Student: The surface this nanobody covers is a helical face with neighbouring loops, on a DUF6876 domain-containing protein from Pseudomonadota. Numbering is sequential along each chain.

The target, possibly a single domain, is: MNEMINNATPTVQSVSCIPARMTSNELSSSLAQCRGSELWYRHNINRAMLYTDGVKYFADEAGGQGAYWFIDLIAVKYFSLLHKSAFLHIKLNVSHDNKASISIDDGNDNVLAAAKIKFTDVQKGEWRFYLTDNTLLLPSEY

The starting binder is: EVQLVESGGGVVQPGGSLRLSCVASRITLHYLQMAWYRQTPGNQRDWLATIFSNGLRDYADSVKGRFTVSRDNAKNTVYLQMNSLRPEDTALYYCRDEILEYWGQGTLVTVSS

Backbone model:
């Protein structure tokens, strides 16, 4: 009589285990396990930018409601920095007061842009990304 | 193209109420920080209210207790409920995406007897 248990439903994950909050250490550990990408996602505003499974995981799982605002910000405001450097290293630093800073450098500590974020519920810490070949990815996926 | 479109402005008597709407295209509002501003002629835009991605809300002292910001994710819409309106609330009202810095075109609210 338990056919639902024996028949996997493609949307079951929406019911079960999305945690209300993941710790900084848990998120960092999960991102470090993203070693490559099976799918590439095209950004809906800037169709030239792709992002990886690992970046999507960050966007889905960071904070209480996700962090797609960060993906959007990179795509809309900073993607054009690829004209200055074929490789971009992006750091999102989140402090204990729910403020953040973003820095973007060329991989050699030459800062190309920076921004401040007035509020985020992304977990405290330093979150690192690369943007190269029009693709936003995690360092672990590089 | 990304657009923010405000509506719901109009003429109302002092003590009245209005609800403003801000509908977005090409961006998803529920994970952004959305704010309402207003502007009178010759002045800078004044911040009124912000709704954050986690549902927290913050208000300017001048409107606290009278204005309420809210969001309907299914309609990709942010609202400003304005109660106990006063003549000094007469202004052009804007919504803004605080992350990507997009502005709407504005909707006019006139409070007069």
């Amino acid at each position: 009589m338990n056919e639902m248990i024996n028949n996997a439903t493609p949307t079951v994950q929406s019911v079960s285990c999305i945690p209300a909050r993941m710790t900084s250490n848990e998120l960092s550990s999960s991102l470090a396990q993203c070693r490559g990408s099976e799918l590439w996602y095209r950004h809906n505003i800037n169709r030239a930018m792709l992002y990886t499974d690992g970046v999507k995981y960050f966007a889905d799982e960071a904070g209480g409601q996700g962090a797609y605002w960060f993906i959007d910000l990179i795509a809309v405001k900073y993607f054009s920095l690829l004209h200055k450097s074929a490789f971009l290293h992006i750091k999102l630093n989140v402090s204990h007061d729910n403020k953040a800073s973003i820095s973007i450098d060329d991989g050699n500590d030459n800062v190309l842009a920076a921004a401040k974020i007035k509020f985020t519920d992304v977990q405290k810490g330093e979150w690192r990304f690369y943007l190269t070949d029009n693709t936003l990815l995690l360092p672990s996926e590089y | 193209e990304v657009q923010l479109v405000e509506s719901g402005g109009g003429v109302v008597q002092p003590g009245g109420s209005l609800r403003l709407s801000c509908v977005a295209s090409r961006i998803t509002l529920h994970y952004l920080q959305m704010a309402w501003y207003r502007q009178t002629p010759g002045n800078q835009r004044d911040w009124l209210a912000t709704i954050f991605s986690n549902g927290l809300r913050d208000y300017a002292d001048s409107v606290k207790g009278r204005f309420t910001v809210s969001r309907d994710n299914a309609k990709n819409t942010v609202y400003l409920q304005m109660n106990s309106l006063r003549p000094e609330d007469t202004a052009l009202y804007y919504c803004r995406d605080e992350i990507l810095e997009y502005w709407g075109q504005g909707t006019l609210v006139t409070v007069s007897s």

Tutor: All structures and outcomes here are computed predictions, plausible but never measured. We compare each variant with the incumbent, the best design so far.

Student: Are the binder mutations R26Q and Y102R favourable for binding?

Tutor: No, they are predicted to be unfavourable. In CDR1, R26 hydrogen-bonds to the backbone of target N44. The shorter glutamine loses that bond, which may contribute, and the pose shifts. Either residue at CDR3 position 102 only grazes target V76.

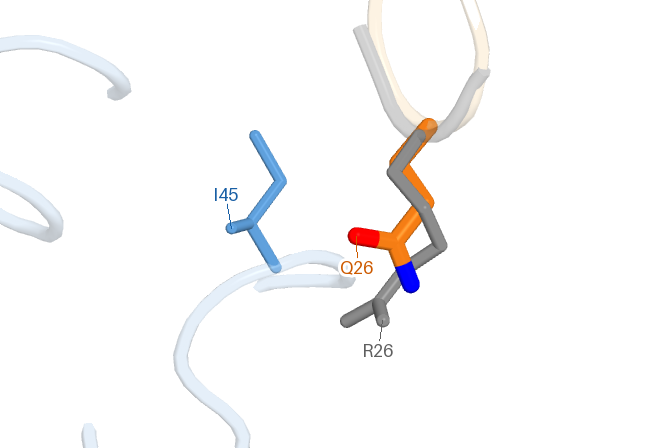
R26Q near target I45, with the old binder overlaid on the new pose (old side chain gray, new orange, target blue). Only one of the repeated predictions is pictured each time, with dashes for its possible hydrogen bonds; a bond that most other predictions lack is treated as absent in the text.

Student: After Q33N and F52K, how well does it bind?

Tutor: Probably better, so this becomes the incumbent. In CDR1, asparagine keeps glutamine's packing and backbone hydrogen bond with target F119. In CDR2, lysine replaces a ring against F119, presumably using its hydrocarbon stem. The pose shifts, but these similar contacts don't explain the gain.

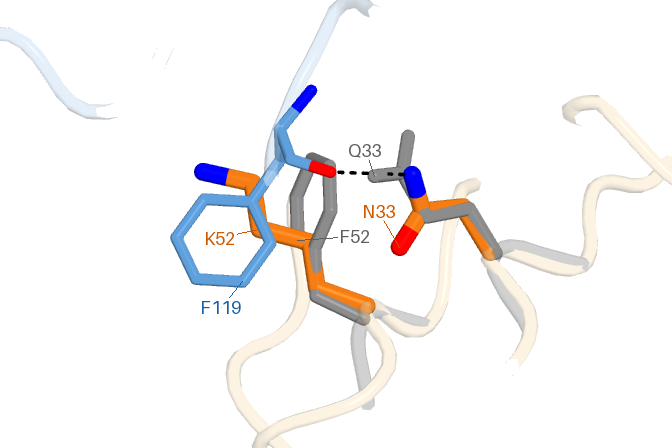
Q33N and F52K beside target F119, with the old binder overlaid on the new pose.

Student: True or false: Y31W with L100V would favour binding.

Tutor: False; predicted binding is far worse. Y31 in CDR1 lies against target Y68, and L100 in CDR3 against target D72 and L73. The variant has no reliable placement. A larger ring or a shorter, branched side chain might spoil the fit.

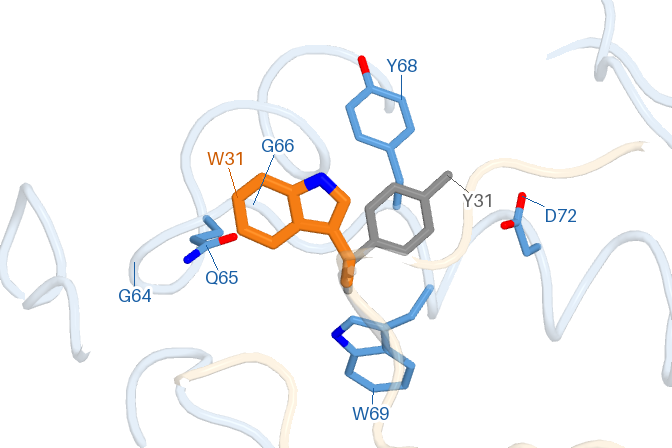
Y31W overlaid on the earlier pose, among target G64, Q65, G66, Y68, W69 and D72.

Student: What happens with I99P and E101I in CDR3?

Tutor: Binding is expected to weaken sharply. I99 rests on target W69, and E101 forms a salt bridge with target K77. Proline constrains the backbone and isoleucine cannot pair with a charge, but the variant's position is too uncertain to apportion blame.

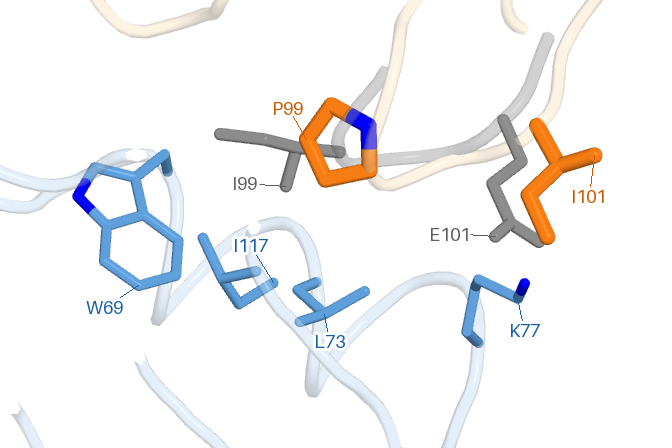
I99P and E101I overlaid on the earlier pose, near target W69, L73, K77 and I117.

Student: Is Y31S with S53L a favourable change?

Tutor: No, it is modelled as very unfavourable. Serine gives up the packing on target Y68 and merely brushes W69. In CDR2, position 53 goes from faint contact to packing on target D121 and a backbone hydrogen bond to Q65, apparently too little compensation.

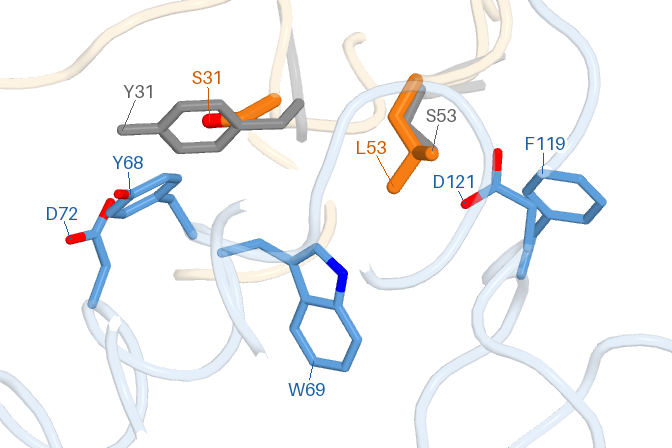
S53L and Y31S with target Y68, W69, D72, F119 and D121.

Student: How well does it bind after H30R and L56G?

Tutor: Probably better, and both carry forward into a new incumbent. Arginine at CDR1 position 30 skims target Q65, as histidine does. Glycine in CDR2 drops leucine's faint contact with target V15. These marginal contacts leave the improvement unexplained.

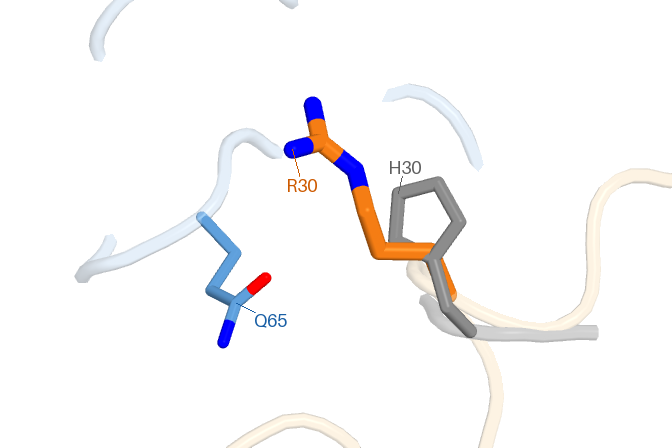
H30R beside target Q65.

Student: True or false: Y31F with N33S would help.

Tutor: False; computed binding falls steeply. Y31 now nestles against target Q65, Y68 and W69, whereas phenylalanine, lacking the hydroxyl, misses W69. Serine at 33 loses the hydrogen bond and most packing with target F119, perhaps for lack of reach. Either loss could matter.

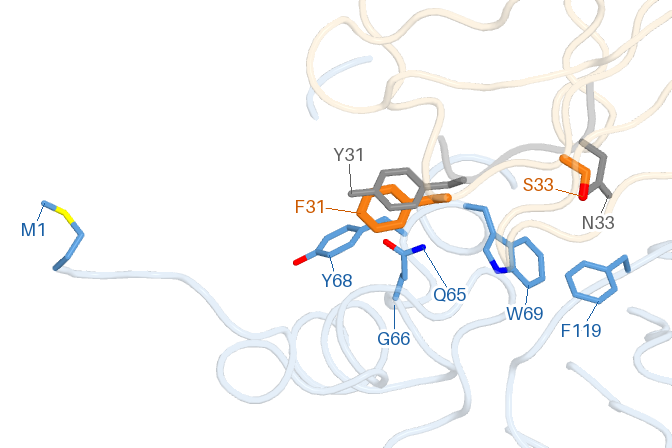
Y31F and N33S with target M1, Q65, G66, Y68, W69 and F119.

Student: What happens if we go with Y31R and I99Y?

Tutor: Predicted binding gets much weaker. R31 keeps target Q65 and Y68 and bonds to the Q65 backbone, but loses W69. Y99 keeps W69, adds target I117 and hydrogen-bonds to the F119 backbone. The contacts don't account for such a drop, so extra hydrogen bonds are no guarantee.

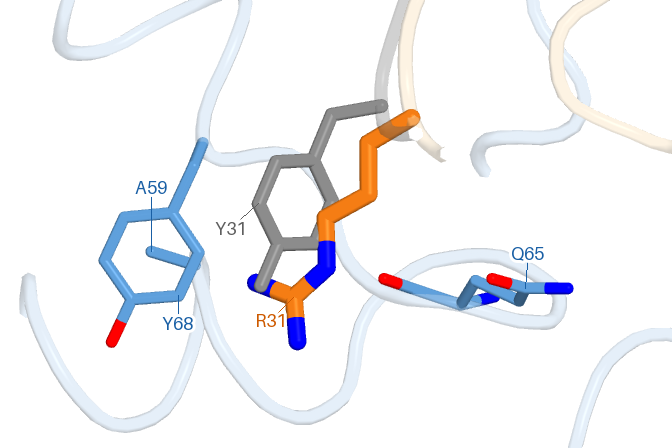
Y31R near target A59, Q65 and Y68, with the old binder overlaid on the new pose.

Student: Would R30L with L100V be favourable?

Tutor: No, the prediction is strongly unfavourable. L30 settles onto target Q65, which arginine hardly reaches. V100 keeps target D72 but trades L73 for V76. Leucine's extra length may suit this hydrophobic stretch of helix, though position 30 could share the blame.

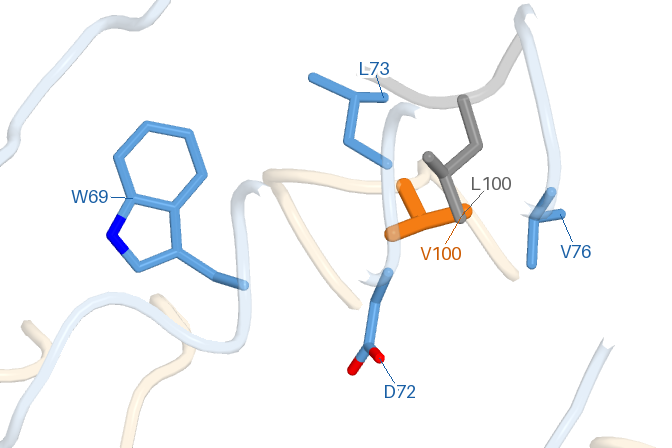
L100V facing target W69, D72, L73 and V76.

Student: After Y31G and S53F, how does it bind?

Tutor: Probably far less well. Glycine removes the side chain lying against target Q65, Y68 and W69. F53 gains packing on target F119, T120 and D121, but the pose shifts. Binder N54 loses F119, and binder E98 loses its salt bridge to target K118. The new ring may displace its neighbours.

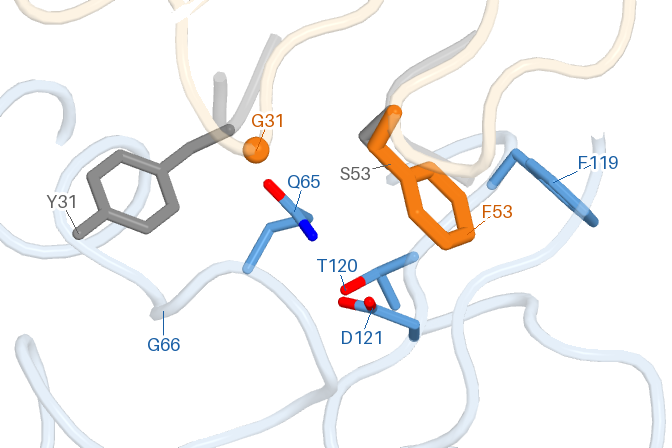
S53F and Y31G near target Q65, G66, F119, T120 and D121, with the old binder overlaid on the new pose.

Student: True or false: R26Q with I99T would favour binding.

Tutor: False; it is predicted to hurt badly. Position 26 only grazes target N44 and I45, before and after. Threonine still meets target W69, in a shifted pose. Being smaller and more polar than isoleucine, it may cover that ring poorly, although the contacts alone don't show this.

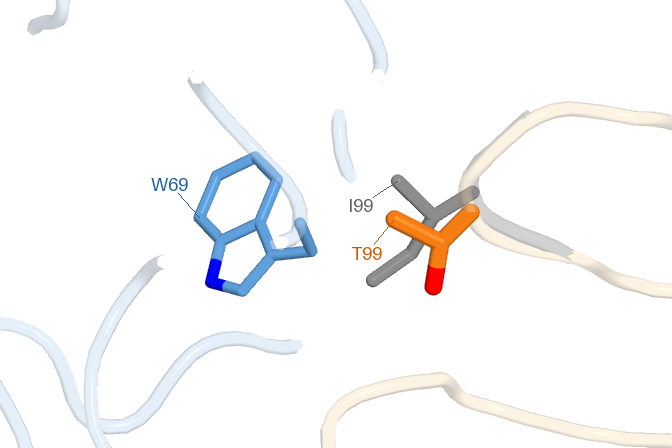
I99T against target W69, with the old binder overlaid on the new pose.

Student: What do S53G and N54Y do to binding?

Tutor: They are expected to weaken it greatly, leaving no dependable pose. In the incumbent, S53 lightly touches target Q65, F119 and D121, while N54 leans on F119. Glycine might loosen CDR2, or tyrosine might be too bulky.

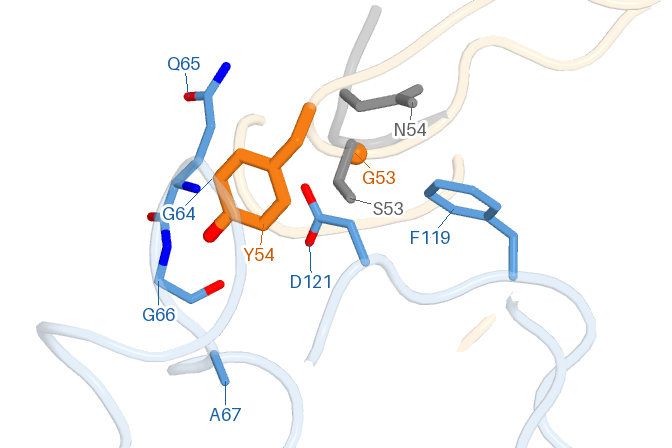
N54Y and S53G overlaid on the earlier pose, near target G64, Q65, G66, A67, F119 and D121.

Student: Are L29V and L32Y in CDR1 favourable?

Tutor: Yes, they are predicted to help, giving a new incumbent. Neither residue at 29 holds a lasting target contact. Y32 keeps leucine's packing on target W69 and adds packing and a hydrogen bond with D72. A ring tipped with a hydroxyl suits that aromatic and acidic pair, making L32Y the likelier contributor, though it isn't isolated.

Elsewhere, binder R26 gains target I45, S53 gains a backbone hydrogen bond to Q65, Y31 exchanges W69 for G66, and E98 loses its bridge to K118.

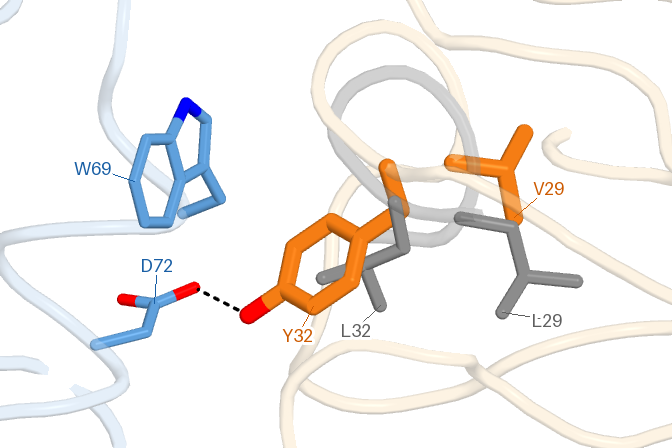
L32Y and L29V with target W69 and D72.

Student: How well does it bind after Y32F and L100Y?

Tutor: Probably much less well, and its placement is unresolved. Phenylalanine lacks the hydroxyl to bond with target D72. Tyrosine at 100 may crowd the spot where leucine now meets target L73 and V76.

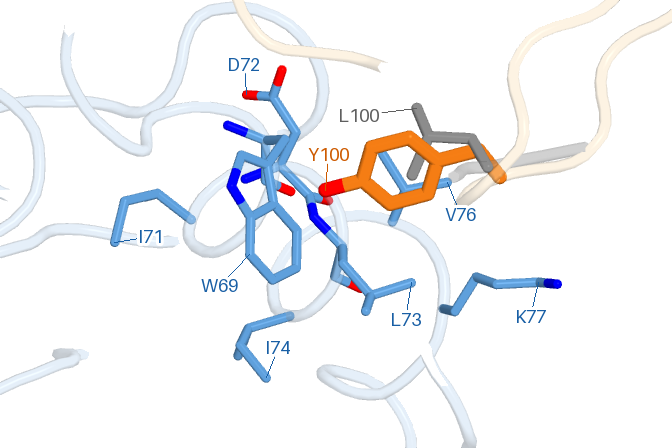
L100Y overlaid on the earlier pose, beside target W69, I71, D72, L73, I74, V76 and K77.

Student: True or false: R26H with L100A would improve binding.

Tutor: False; modelled binding is far poorer. Histidine keeps target I45 but loses arginine's current bond to the N44 backbone. Alanine gives up packing on target L73 and V76, only brushing L73 and K77. Binder I99 also loses L73, and Y31 loses G66, suggesting a looser fit along the helix.

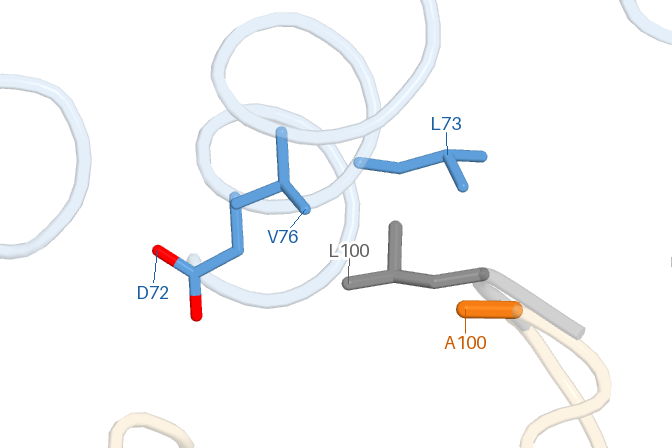
L100A facing target D72, L73 and V76.

Student: What happens with R26P and E101Y?

Tutor: Predicted binding is roughly unchanged, so the incumbent stays. Proline keeps target I45 without the N44 bond. Y101 gives up the K77 salt bridge and just skims target K116 and K118. As the pose shifts, binder I99 loses L73, while E98 regains its bridge to K118, possibly offsetting the losses.

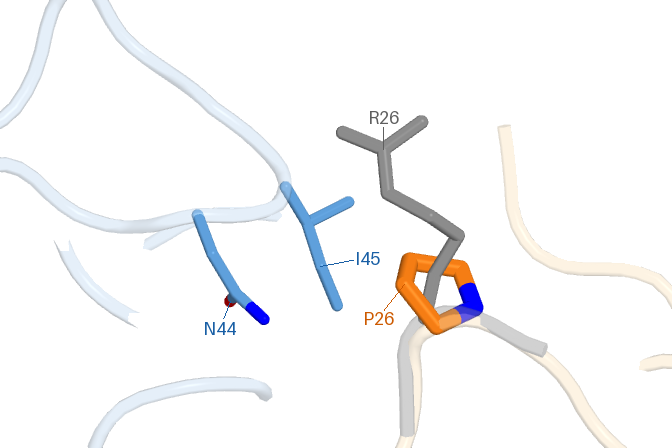
R26P beside target N44 and I45.

Student: Which design is best overall?

Tutor: The one carrying L29V, H30R, L32Y, Q33N, F52K and L56G. It is predicted to bind far better than the start, with a confidently modelled interface.

Its sequence is: EVQLVESGGGVVQPGGSLRLSCVASRITVRYYNMAWYRQTPGNQRDWLATIKSNGGRDYADSVKGRFTVSRDNAKNTVYLQMNSLRPEDTALYYCRDEILEYWGQGTLVTVSS

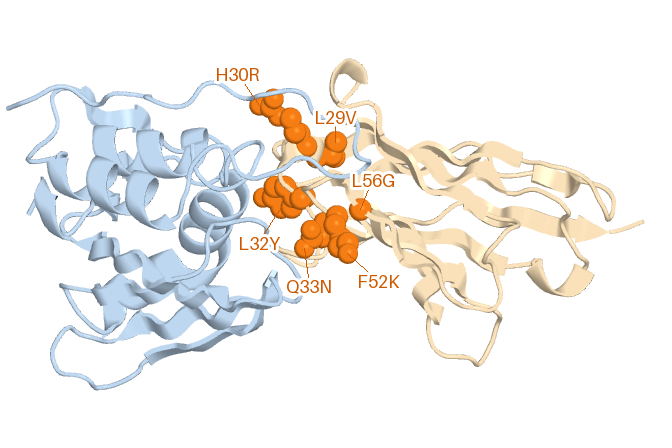
The final complex, with the target pale blue, the binder pale orange and side chains that differ from the start as orange spheres.

Student: What does this target want from a binder?

Tutor: Since the mutations come in pairs, single-position preferences are inferences. Along the target helix, the predictions favour tyrosine at binder 31 against Q65, G66 and Y68, and tyrosine at 32 against W69, hydrogen-bonded to D72. They also favour medium-sized aliphatic side chains in CDR3: I99 on W69 and L73, and L100 on L73 and V76.

Around target F119, they favour N33 bonding to the backbone, K52 alongside, and compact polar residues at 53 and 54. Binder S53 bonds to Q65, while N54 meets C17, F119 and D121 and forms a backbone-to-backbone hydrogen bond with I18.

At the edges, binder R26 bonds to target N44 and E101 to K77, although one variant loses both bonds at no clear predicted cost. The predictions argue against replacing Y31, I99 or L100, trimming the hydrogen-bonding side chains at 32 and 33, or adding bulk at 53 and 54: every variant that does so is expected to bind far worse.